Working through a nanobody interface with an SgcJ/EcaC family oxidoreductase

The starting design was a 112-residue nanobody, modelled against an SgcJ/EcaC family oxidoreductase from an Acidobacteriota bacterium and leaning on it mostly through CDR2. Every structure and binding effect here was computed, so however plausible they look, none is a measurement.

Target sequence (possibly one domain of the protein): MSATYDAIQAGNANFMAAFQRGDAAGVAACYTADGQLLPPGSTPLSGTANITAFWQGAMSLGIKSAQLATQSIEERGDLAVEVGQYTLDIQPDGTAAMTDIGKYVVVWKNDGGTWKLHVDIWNTNNPA

Starting nanobody: EVQLVESGGGLVQAGGSLRLSCVASGIISAGNLLAWYRQPPGNERDWVATIYMSLKSYADSVKGRFTVSRDNAKNTLYLQMNSLEPEDTATYYCWDYNNKIWGQGTLVTVSS

Computed backbone of the complex, before any changes:
């Protein structure tokens, strides 16, 4: 496994752990300061404050956890492209659990020796 | 601003069917987490069903009898209620988790 692969696995682990504990700011810290989210049904969101607000909103809606599984990584210098599968566990209080499985592409950026999520796009595998 | 208006309630005999609608006055996206709740007379609101994109979940008491669905082009959430029982008598509300708004409710009365 490459050093970049290991760094991206560590970054994804940090993301998942922050999400599990309900720490939206911790999730946003996994992104570069000028990072972008491209969520389904939304225009792009940029920067730490907007990324924090997005993930806080997701947690408040009842999204309890995110599992990230890398399928491929292609490294180009200070950038790397990850394709992966996500699993979201969704359970608003007092309801039955739901599981959303989908796919993502993340452009990672080496930011001063640390690999961070730079551009993050995803959508569900479920039919429309 | 978004407003939710339920309709389709009424009096129905046990074993019958009704289809409830919840129409949004603003745009609700496919990514909104939407739900049906019901409030039986003299009781608290109880969760009935949730829909997120094509994912659906149901309270045990309604599984196999009720189906939630959405038509995003019409900004409408539906609840198809089959095999109705007197215990299903309640005011039914739609709920939008993203906008944190309730509809006004529609009364369903199931007679024996």
């Amino acid at each position: 496994m490459s050093a970049t692969y290991d760094a991206i696995q560590a970054g994804n682990a940090n993301f998942m752990a922050a999400f599990q504990r309900g720490d939206a700011a911790g999730v946003a810290a996994c992104y570069t300061a000028d990072g972008q989210l491209l969520p389904p049904g939304s225009t792009p969101l940029s920067g730490t404050a907007n990324i924090t607000a997005f993930w806080q909103g997701a947690m408040s809606l009842g999204i309890k956890s995110a599992q990230l599984a890398t399928q491929s990584i292609e490294e180009r210098g200070d950038l790397a492209v990850e394709v992966g599968q996500y699993t979201l566990d969704i359970q608003p209080d007092g309801t039955a659990a739901m599981t959303d499985i989908g796919k993502y592409v993340v452009v990672w950026k080496n930011d001063g020796g640390t690999w961070k999520l730079h551009v993050d796009i995803w959508n569900t595998n479920n039919p429309a | 601003e978004v407003q939710l208006v339920e309709s389709g309630g009424g009096l129905v005999q046990a074993g019958g069917s009704l289809r409830l609608s919840c129409v949004a006055s603003g745009i609700i996206s496919a990514g909104n987490l939407l739900a049906w709740y019901r409030q039986p007379p003299g009781n608290e609101r109880d969760w009935v069903a949730t829909i997120y994109m094509s994912l659906k979940s149901y309270a045990d008491s309604v599984k196999g009898r009720f189906t939630v669905s959405r038509d995003n082009a019409k900004n409408t959430l539906y609840l198809q209620m089959n095999s109705l029982e007197p215990e299903d008598t309640a005011t039914y509300y739609c709920w939008d988790y993203n906008n944190k708004i309730w509809g006004q409710g529609t009364l369903v009365t199931v007679s024996s």

Numbering runs sequentially along each chain and follows no antibody scheme. From CDR2, Thr50 and Ser57 lay against target Met98, Tyr52 against target Ile90 and Asp100, Met53 against target Thr124, and Leu55 against target Asp100 and Asn126. Binder Ser54 hydrogen-bonded to the backbone of target Pro127. Leu33 in CDR1 and Tyr97 in CDR3 shared target Pro92, binder Asn98 met target Leu61, and framework Trp47 rested on target Thr95 and Ala96. All substitutions below were in the binder.

Round 1. L33F+L55S+K56R changed the leucine on target Pro92, the leucine on target Asp100 and Asn126, and a lysine that grazed target Met98. The variant was predicted to bind far worse than the start. It had no reliable pose, so there were no new contacts to interpret and no single substitution could be blamed.

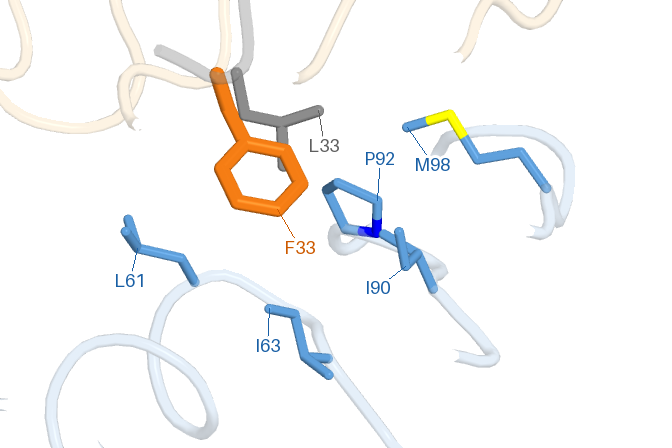
L33F near target Leu61, Ile90 and Pro92, with the old side chain gray, the new one orange and target residues blue. In every panel, a dashed line is a polar contact in that particular model; a bond that most other predictions lack is treated as absent in the text.

Round 2. L55F, again made on the starting design, put an aromatic ring where leucine had touched target Asp100 and Asn126. This was expected to reduce affinity sharply. No dependable pose emerged, perhaps because a rigid, bulky ring fitted poorly beside those polar side chains.

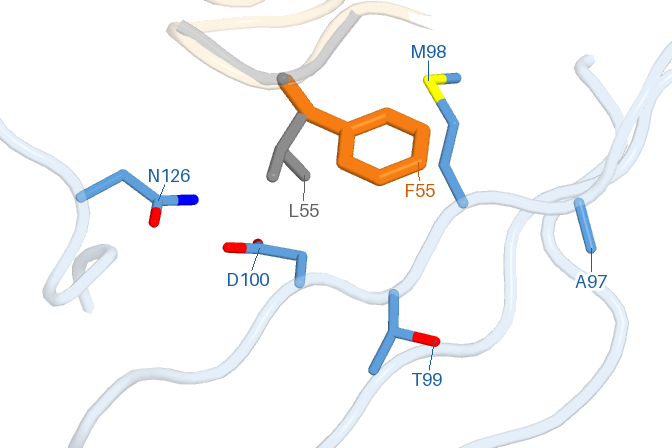
L55F laid onto the earlier design's pose, near target Met98, Asp100 and Asn126.

Round 3. L33M+Y97K replaced both residues that lay on target Pro92. The pair was superior by the score and became the best design so far. Met33 kept target Pro92 and reached Leu61, which binder Lys97 also touched. CDR2 gained contacts with target Ile63, Met98 and Asn126, while Tyr52 left target Asp100 and Met53 left target Thr124. Flexible chains may have settled better on this hydrophobic patch, though neither substitution was tested alone.

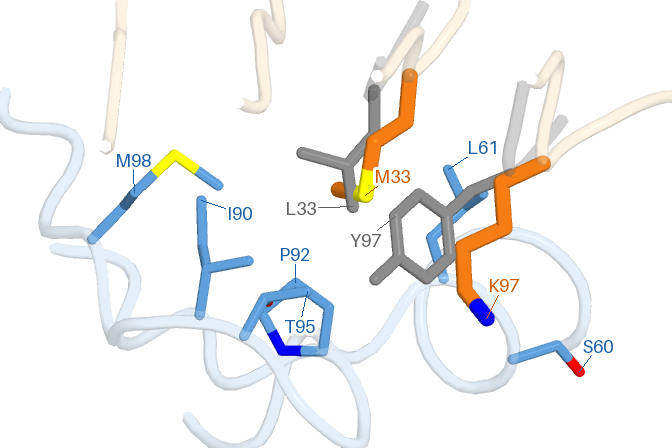
L33M+Y97K with target Leu61, Ile90 and Pro92.

Round 4. G31F+S54G+K56T altered a CDR1 glycine that brushed target Leu61, the serine now hydrogen-bonded to the backbone of target Asn126 and Pro127, and the lysine skimming target Met98. The combination was expected to enhance affinity and was carried forward. Phe31 lay against target Pro40 and Gly41, and Lys97 picked up target Pro92. Gly54 gave up the hydrogen bonds, and Thr56 remained peripheral. The new aromatic contact plausibly helped, but this round could not apportion credit.

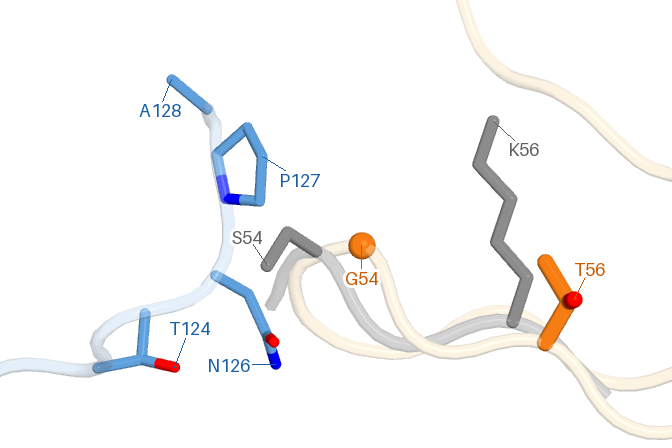
S54G+K56T with target Asn126, Pro127 and Ala128.

Round 5. Y52I+S57W swapped the tyrosine on target Ile90 for a branched aliphatic residue, and the serine on target Met98 for the largest aromatic. Predicted binding was much worse than for the round 4 design. The model found no trustworthy pose. Losing the ring, crowding target Met98, or both could have been responsible.

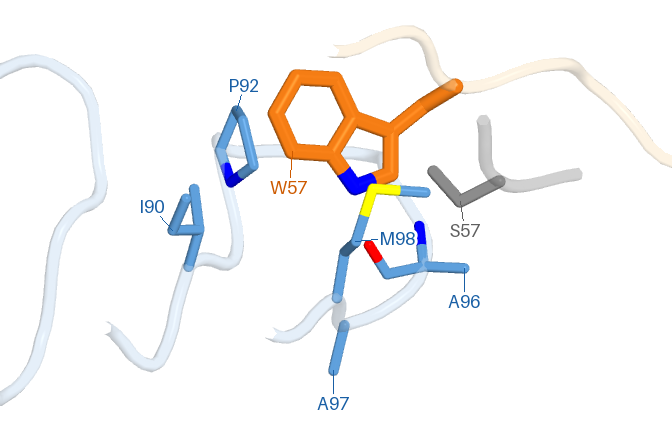
S57W near target Ile90, Ala96 and Met98.

Round 6. L55S, on its own this time, shortened a leucine that touched target Met98, Thr99, Asp100 and Asn126. It was predicted to bind better and became the best design so far. Ser55 hydrogen-bonded to target Asn126 and the backbone of target Thr99, while binder Met53 gained target Asp100. A small hydroxyl apparently suited these polar groups better than a hydrocarbon did. The same substitution had been part of round 1, a reminder that a combination says little about each member.

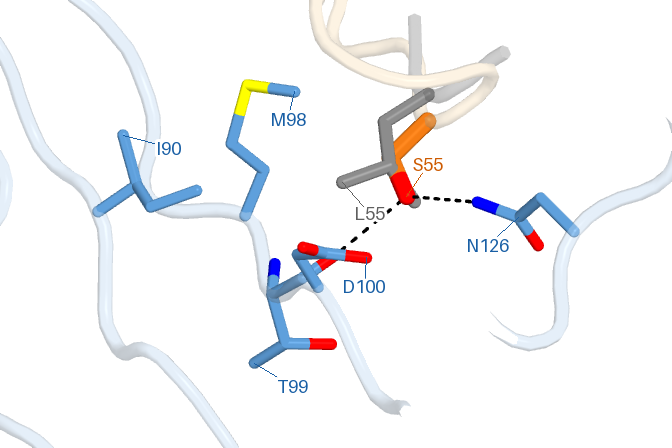
L55S with target Thr99, Asp100 and Asn126.

Round 7. K97F+N98Q changed the CDR3 lysine on target Leu61 and Pro92 and the neighbouring asparagine on target Leu61. Predicted affinity hardly moved, so the round 6 design stayed. Both new residues kept the same partners, suggesting that the lysine contributed through its hydrocarbon stem more than its charge.

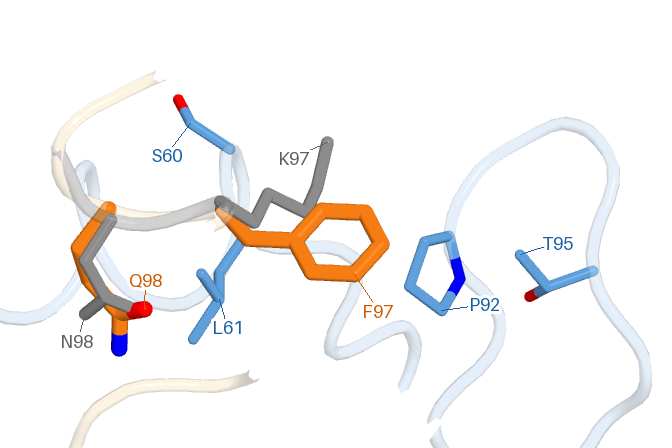
K97F+N98Q with target Leu61 and Pro92.

Round 8. M33I introduced a beta-branched side chain where methionine touched target Leu61 and Pro92. By the score, it was far inferior. Ile33 kept both partners, but Tyr52 traded target Ile63 for Asp100, Met53 lost target Asp100, and Phe31 moved from target Gly41 to target Phe54. The shorter, stiffer residue may have changed how the nanobody seated.

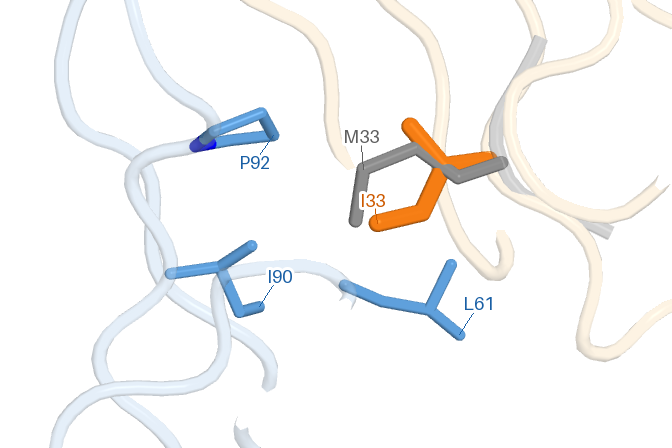
M33I with target Leu61, Ile90 and Pro92.

Round 9. S29G removed a CDR1 side chain that only grazed target Gly41. The variant was predicted to bind about as well and was not adopted. Gly29 made no lasting contact, as might be expected at the rim of the interface.

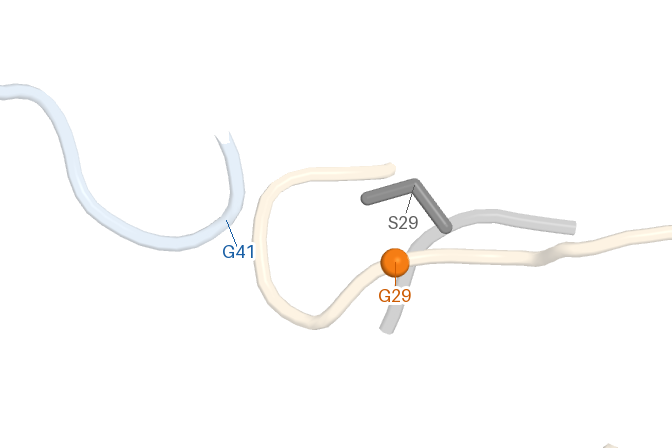
S29G near target Gly41.

Round 10. S29G+M53N+N98Q combined that rim substitution with changes to the asparagine on target Leu61 and to Met53, which touched target Pro40 and Asp100 and hydrogen-bonded through its backbone to target Asn126. The result was level by the score and was not kept. Asn53 retained the backbone bond, hydrogen-bonded to target Asp100 and touched target Thr124 instead of Pro40. Gln98 stayed on target Leu61. Polar contact may have offset lost hydrophobic contact.

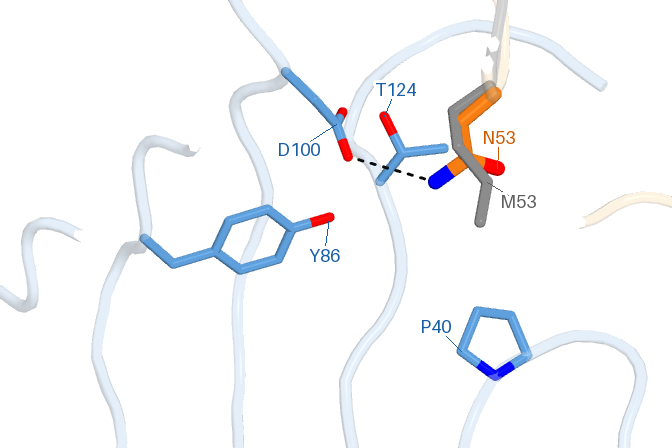
M53N with target Pro40, Asp100 and Thr124.

Round 11. Y52F+N98Q took the hydroxyl off the ring lying on target Ile63 and Ile90, and lengthened the amide on target Leu61. A large reduction in affinity was expected. Phe52 kept both isoleucines, but Gln98 now barely reached target Leu61. Phe31 shifted from target Gly41 to target Phe54, and Met53 lost target Asp100. N98Q had been tolerated in other combinations, which cast suspicion on the missing hydroxyl without isolating it.

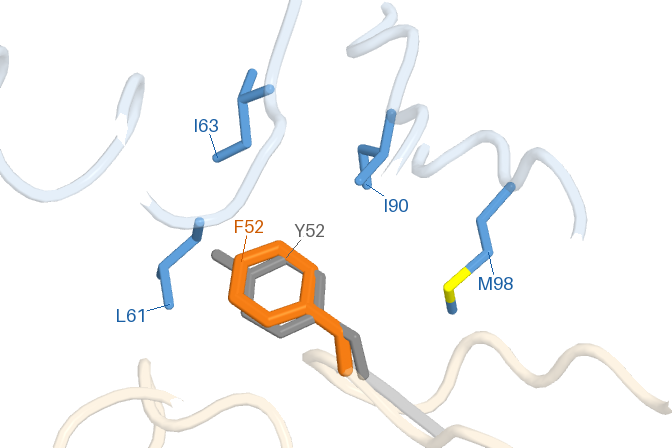
Y52F with target Leu61, Ile63 and Ile90.

Round 12. G54S restored the original serine where glycine had light contact with target Asn126. The reversion was predicted to bind much worse. Ser54 touched target Asn126 and regained its bond to the backbone of target Pro127, but Met53 lost both target Asp100 and its backbone bond to target Asn126. Glycine probably allowed a loop shape worth more than the recovered hydrogen bond.

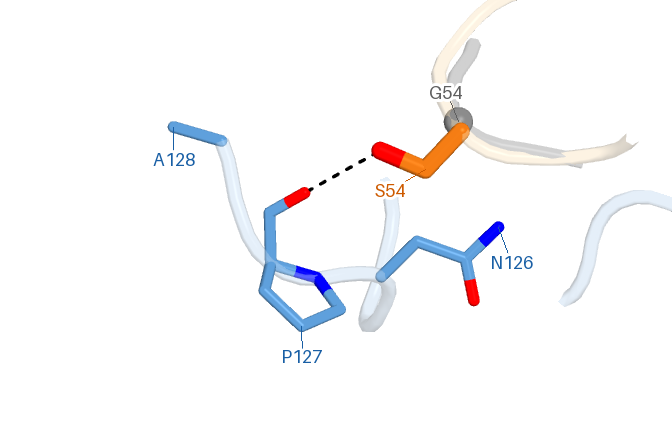
G54S with target Asn126, Pro127 and Ala128.

Round 13. Y52F+M53N+K97F changed the tyrosine on target Ile63 and Ile90, the methionine on target Pro40 and Asp100, and the lysine on target Leu61 and Pro92. Expected affinity was essentially unchanged, and the round 6 design remained. Phe52 touched target Ile90 and Asp100, Asn53 bonded as in round 10, and Phe97 kept only target Pro92. Met33 lost target Leu61, while Phe31 left target Gly41 for target Phe54, Ala58 and Leu61. Gains and losses seemed to cancel.

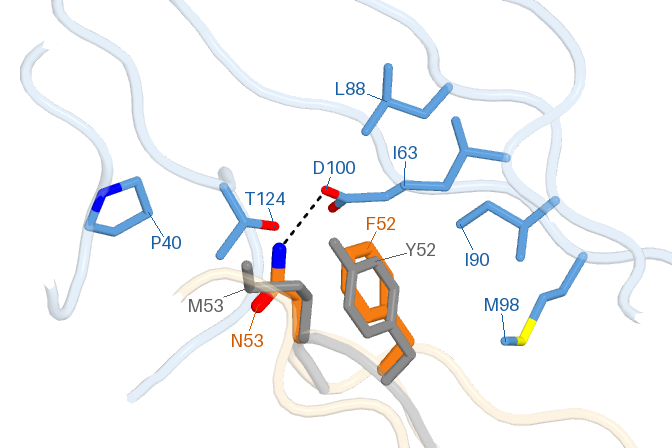
Y52F+M53N with target Ile63, Ile90, Asp100 and Thr124.

Round 14. Y52F+K97F repeated two of those substitutions, at the target isoleucines and at target Leu61 and Pro92, leaving Met53 in place. This was neither superior nor inferior by the score, and was set aside. Phe52 held both isoleucines, Phe97 touched target Pro92, and Met33 added target Ile90. Phe31 moved to target Phe54 and Leu61, and Met53 lost target Asp100. So neither losing the hydroxyl nor displacing Phe31 was always costly, and the contacts did not fully explain round 11.

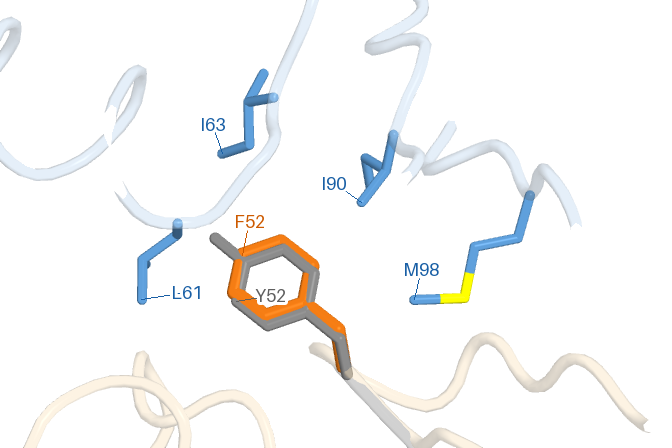
Y52F with target Ile63, Ile90 and Met98.

Round 15. S57G+K97S trimmed the serine on target Met98 and the lysine on target Leu61 and Pro92. Together they were expected to reduce affinity greatly. Gly57 only skimmed target Met98, and Ser97 only skimmed target Leu61. Thinning the cover over two hydrophobic spots was the likely cause, though their shares were unknown.

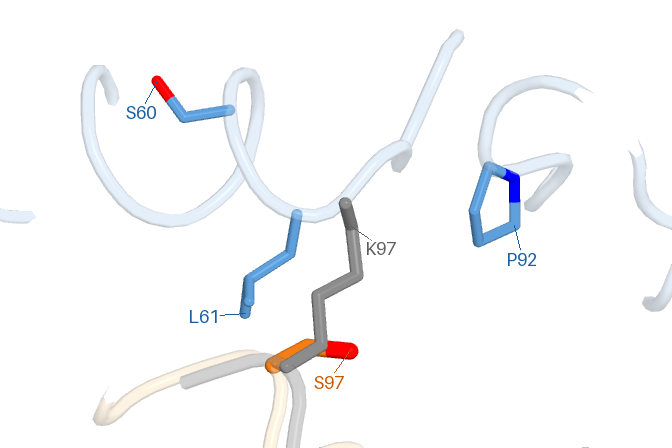
K97S with target Ser60, Leu61 and Pro92.

Round 16. N98Y put a large ring in place of the asparagine on target Leu61. It was predicted to bind worse. Tyr98 kept that contact and added target Gly57, while Phe31 moved from target Gly41 to target Phe54, Gly57 and Ala58, and Met53 lost target Asp100. The added bulk may have nudged the nanobody out of its preferred position despite the extra contacts.

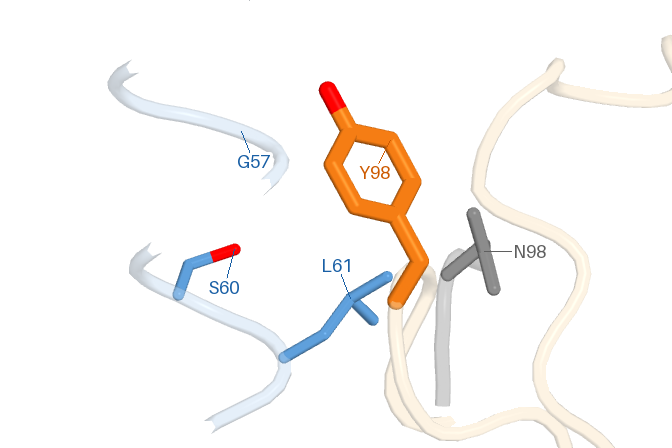
N98Y with target Gly57, Ser60 and Leu61.

Round 17. G54Y added an aromatic side chain to the glycine that brushed target Asn126. The variant was inferior by the score. Tyr54 spread across target Asn126, Pro127 and Ala128, and Phe31 again swapped target Gly41 for target Phe54. Since tyrosine cost less than serine had, size alone was an unlikely explanation. Both probably restricted the loop, with the ring's contacts compensating in part.

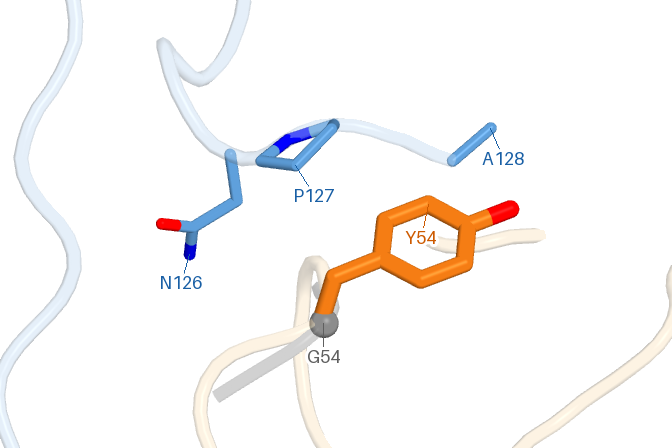
G54Y with target Asn126, Pro127 and Ala128.

Round 18. S55P replaced the serine that hydrogen-bonded to target Asn126 and the backbone of target Thr99. Modelled affinity fell steeply. Pro55 touched target Thr99 and Asp100 but made neither bond. Met53 lost target Asp100 and its backbone bond to target Asn126, although Ser29 gained a bond to the backbone of target Gly41. Proline has no hydrogen-bond donor and constrains the backbone, and both probably mattered.

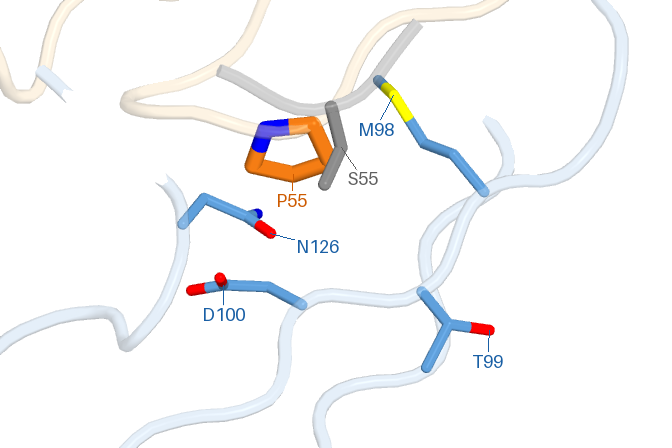
S55P with target Thr99, Asp100 and Asn126.

Round 19. S55Q offered a longer polar side chain to the same serine's partners, target Thr99 and Asn126. It was predicted to bind far worse. Gln55 hydrogen-bonded to both and also pressed against target Thr99, so the contacts alone did not explain the drop. The site may have lacked room for a long side chain, which would fit the results with leucine and phenylalanine.

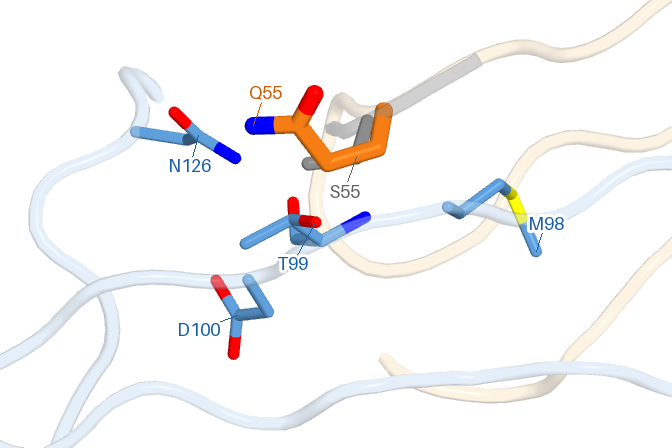
S55Q with target Met98, Thr99 and Asn126.

The overall best was the round 6 design, carrying G31F+L33M+S54G+L55S+K56T+Y97K. It was predicted to bind far better than the start, with a confidently modelled interface.

Final nanobody: EVQLVESGGGLVQAGGSLRLSCVASGIISAFNMLAWYRQPPGNERDWVATIYMGSTSYADSVKGRFTVSRDNAKNTLYLQMNSLEPEDTATYYCWDKNNKIWGQGTLVTVSS

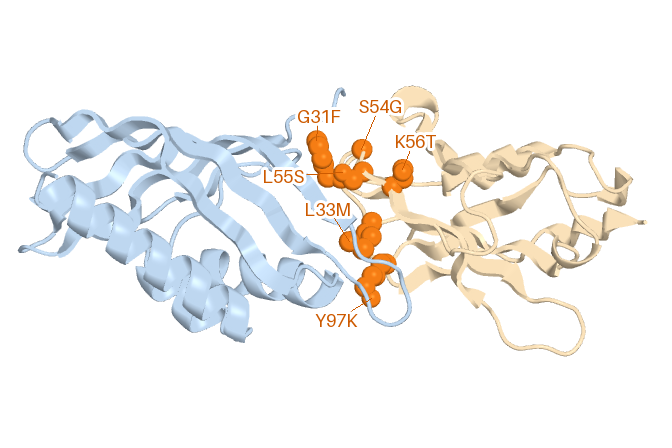
The final complex, with the target pale blue, the binder pale orange and side chains that differ from the start shown as orange spheres.

Against this target, the predictions favored hydrophobic cover next to a small, closely fitted polar site. Target Leu61 and Pro92 were best served by flexible methionine at binder position 33, a substantial side chain such as lysine or phenylalanine at 97, and a modest amide at 98. Target Ile63 and Ile90 took an aromatic ring at 52, with tyrosine the safer choice. Binder Phe31 covered target Pro40 and Gly41, Thr50 and Ser57 covered target Met98, and Trp47 covered target Thr95 and Ala96, though none of these four was tested alone.

At target Thr99, Asp100 and Asn126, the predictions favored serine at binder position 55, glycine at 54, and methionine or asparagine at 53 with its backbone bonded to target Asn126. They argued against isoleucine at 33, serine or tyrosine at 54, larger residues or proline at 55, tyrosine at 98, and shrinking 57 and 97 together. Extra contacts did not reliably improve predicted affinity, and preserving the fit of CDR2 appeared to matter more.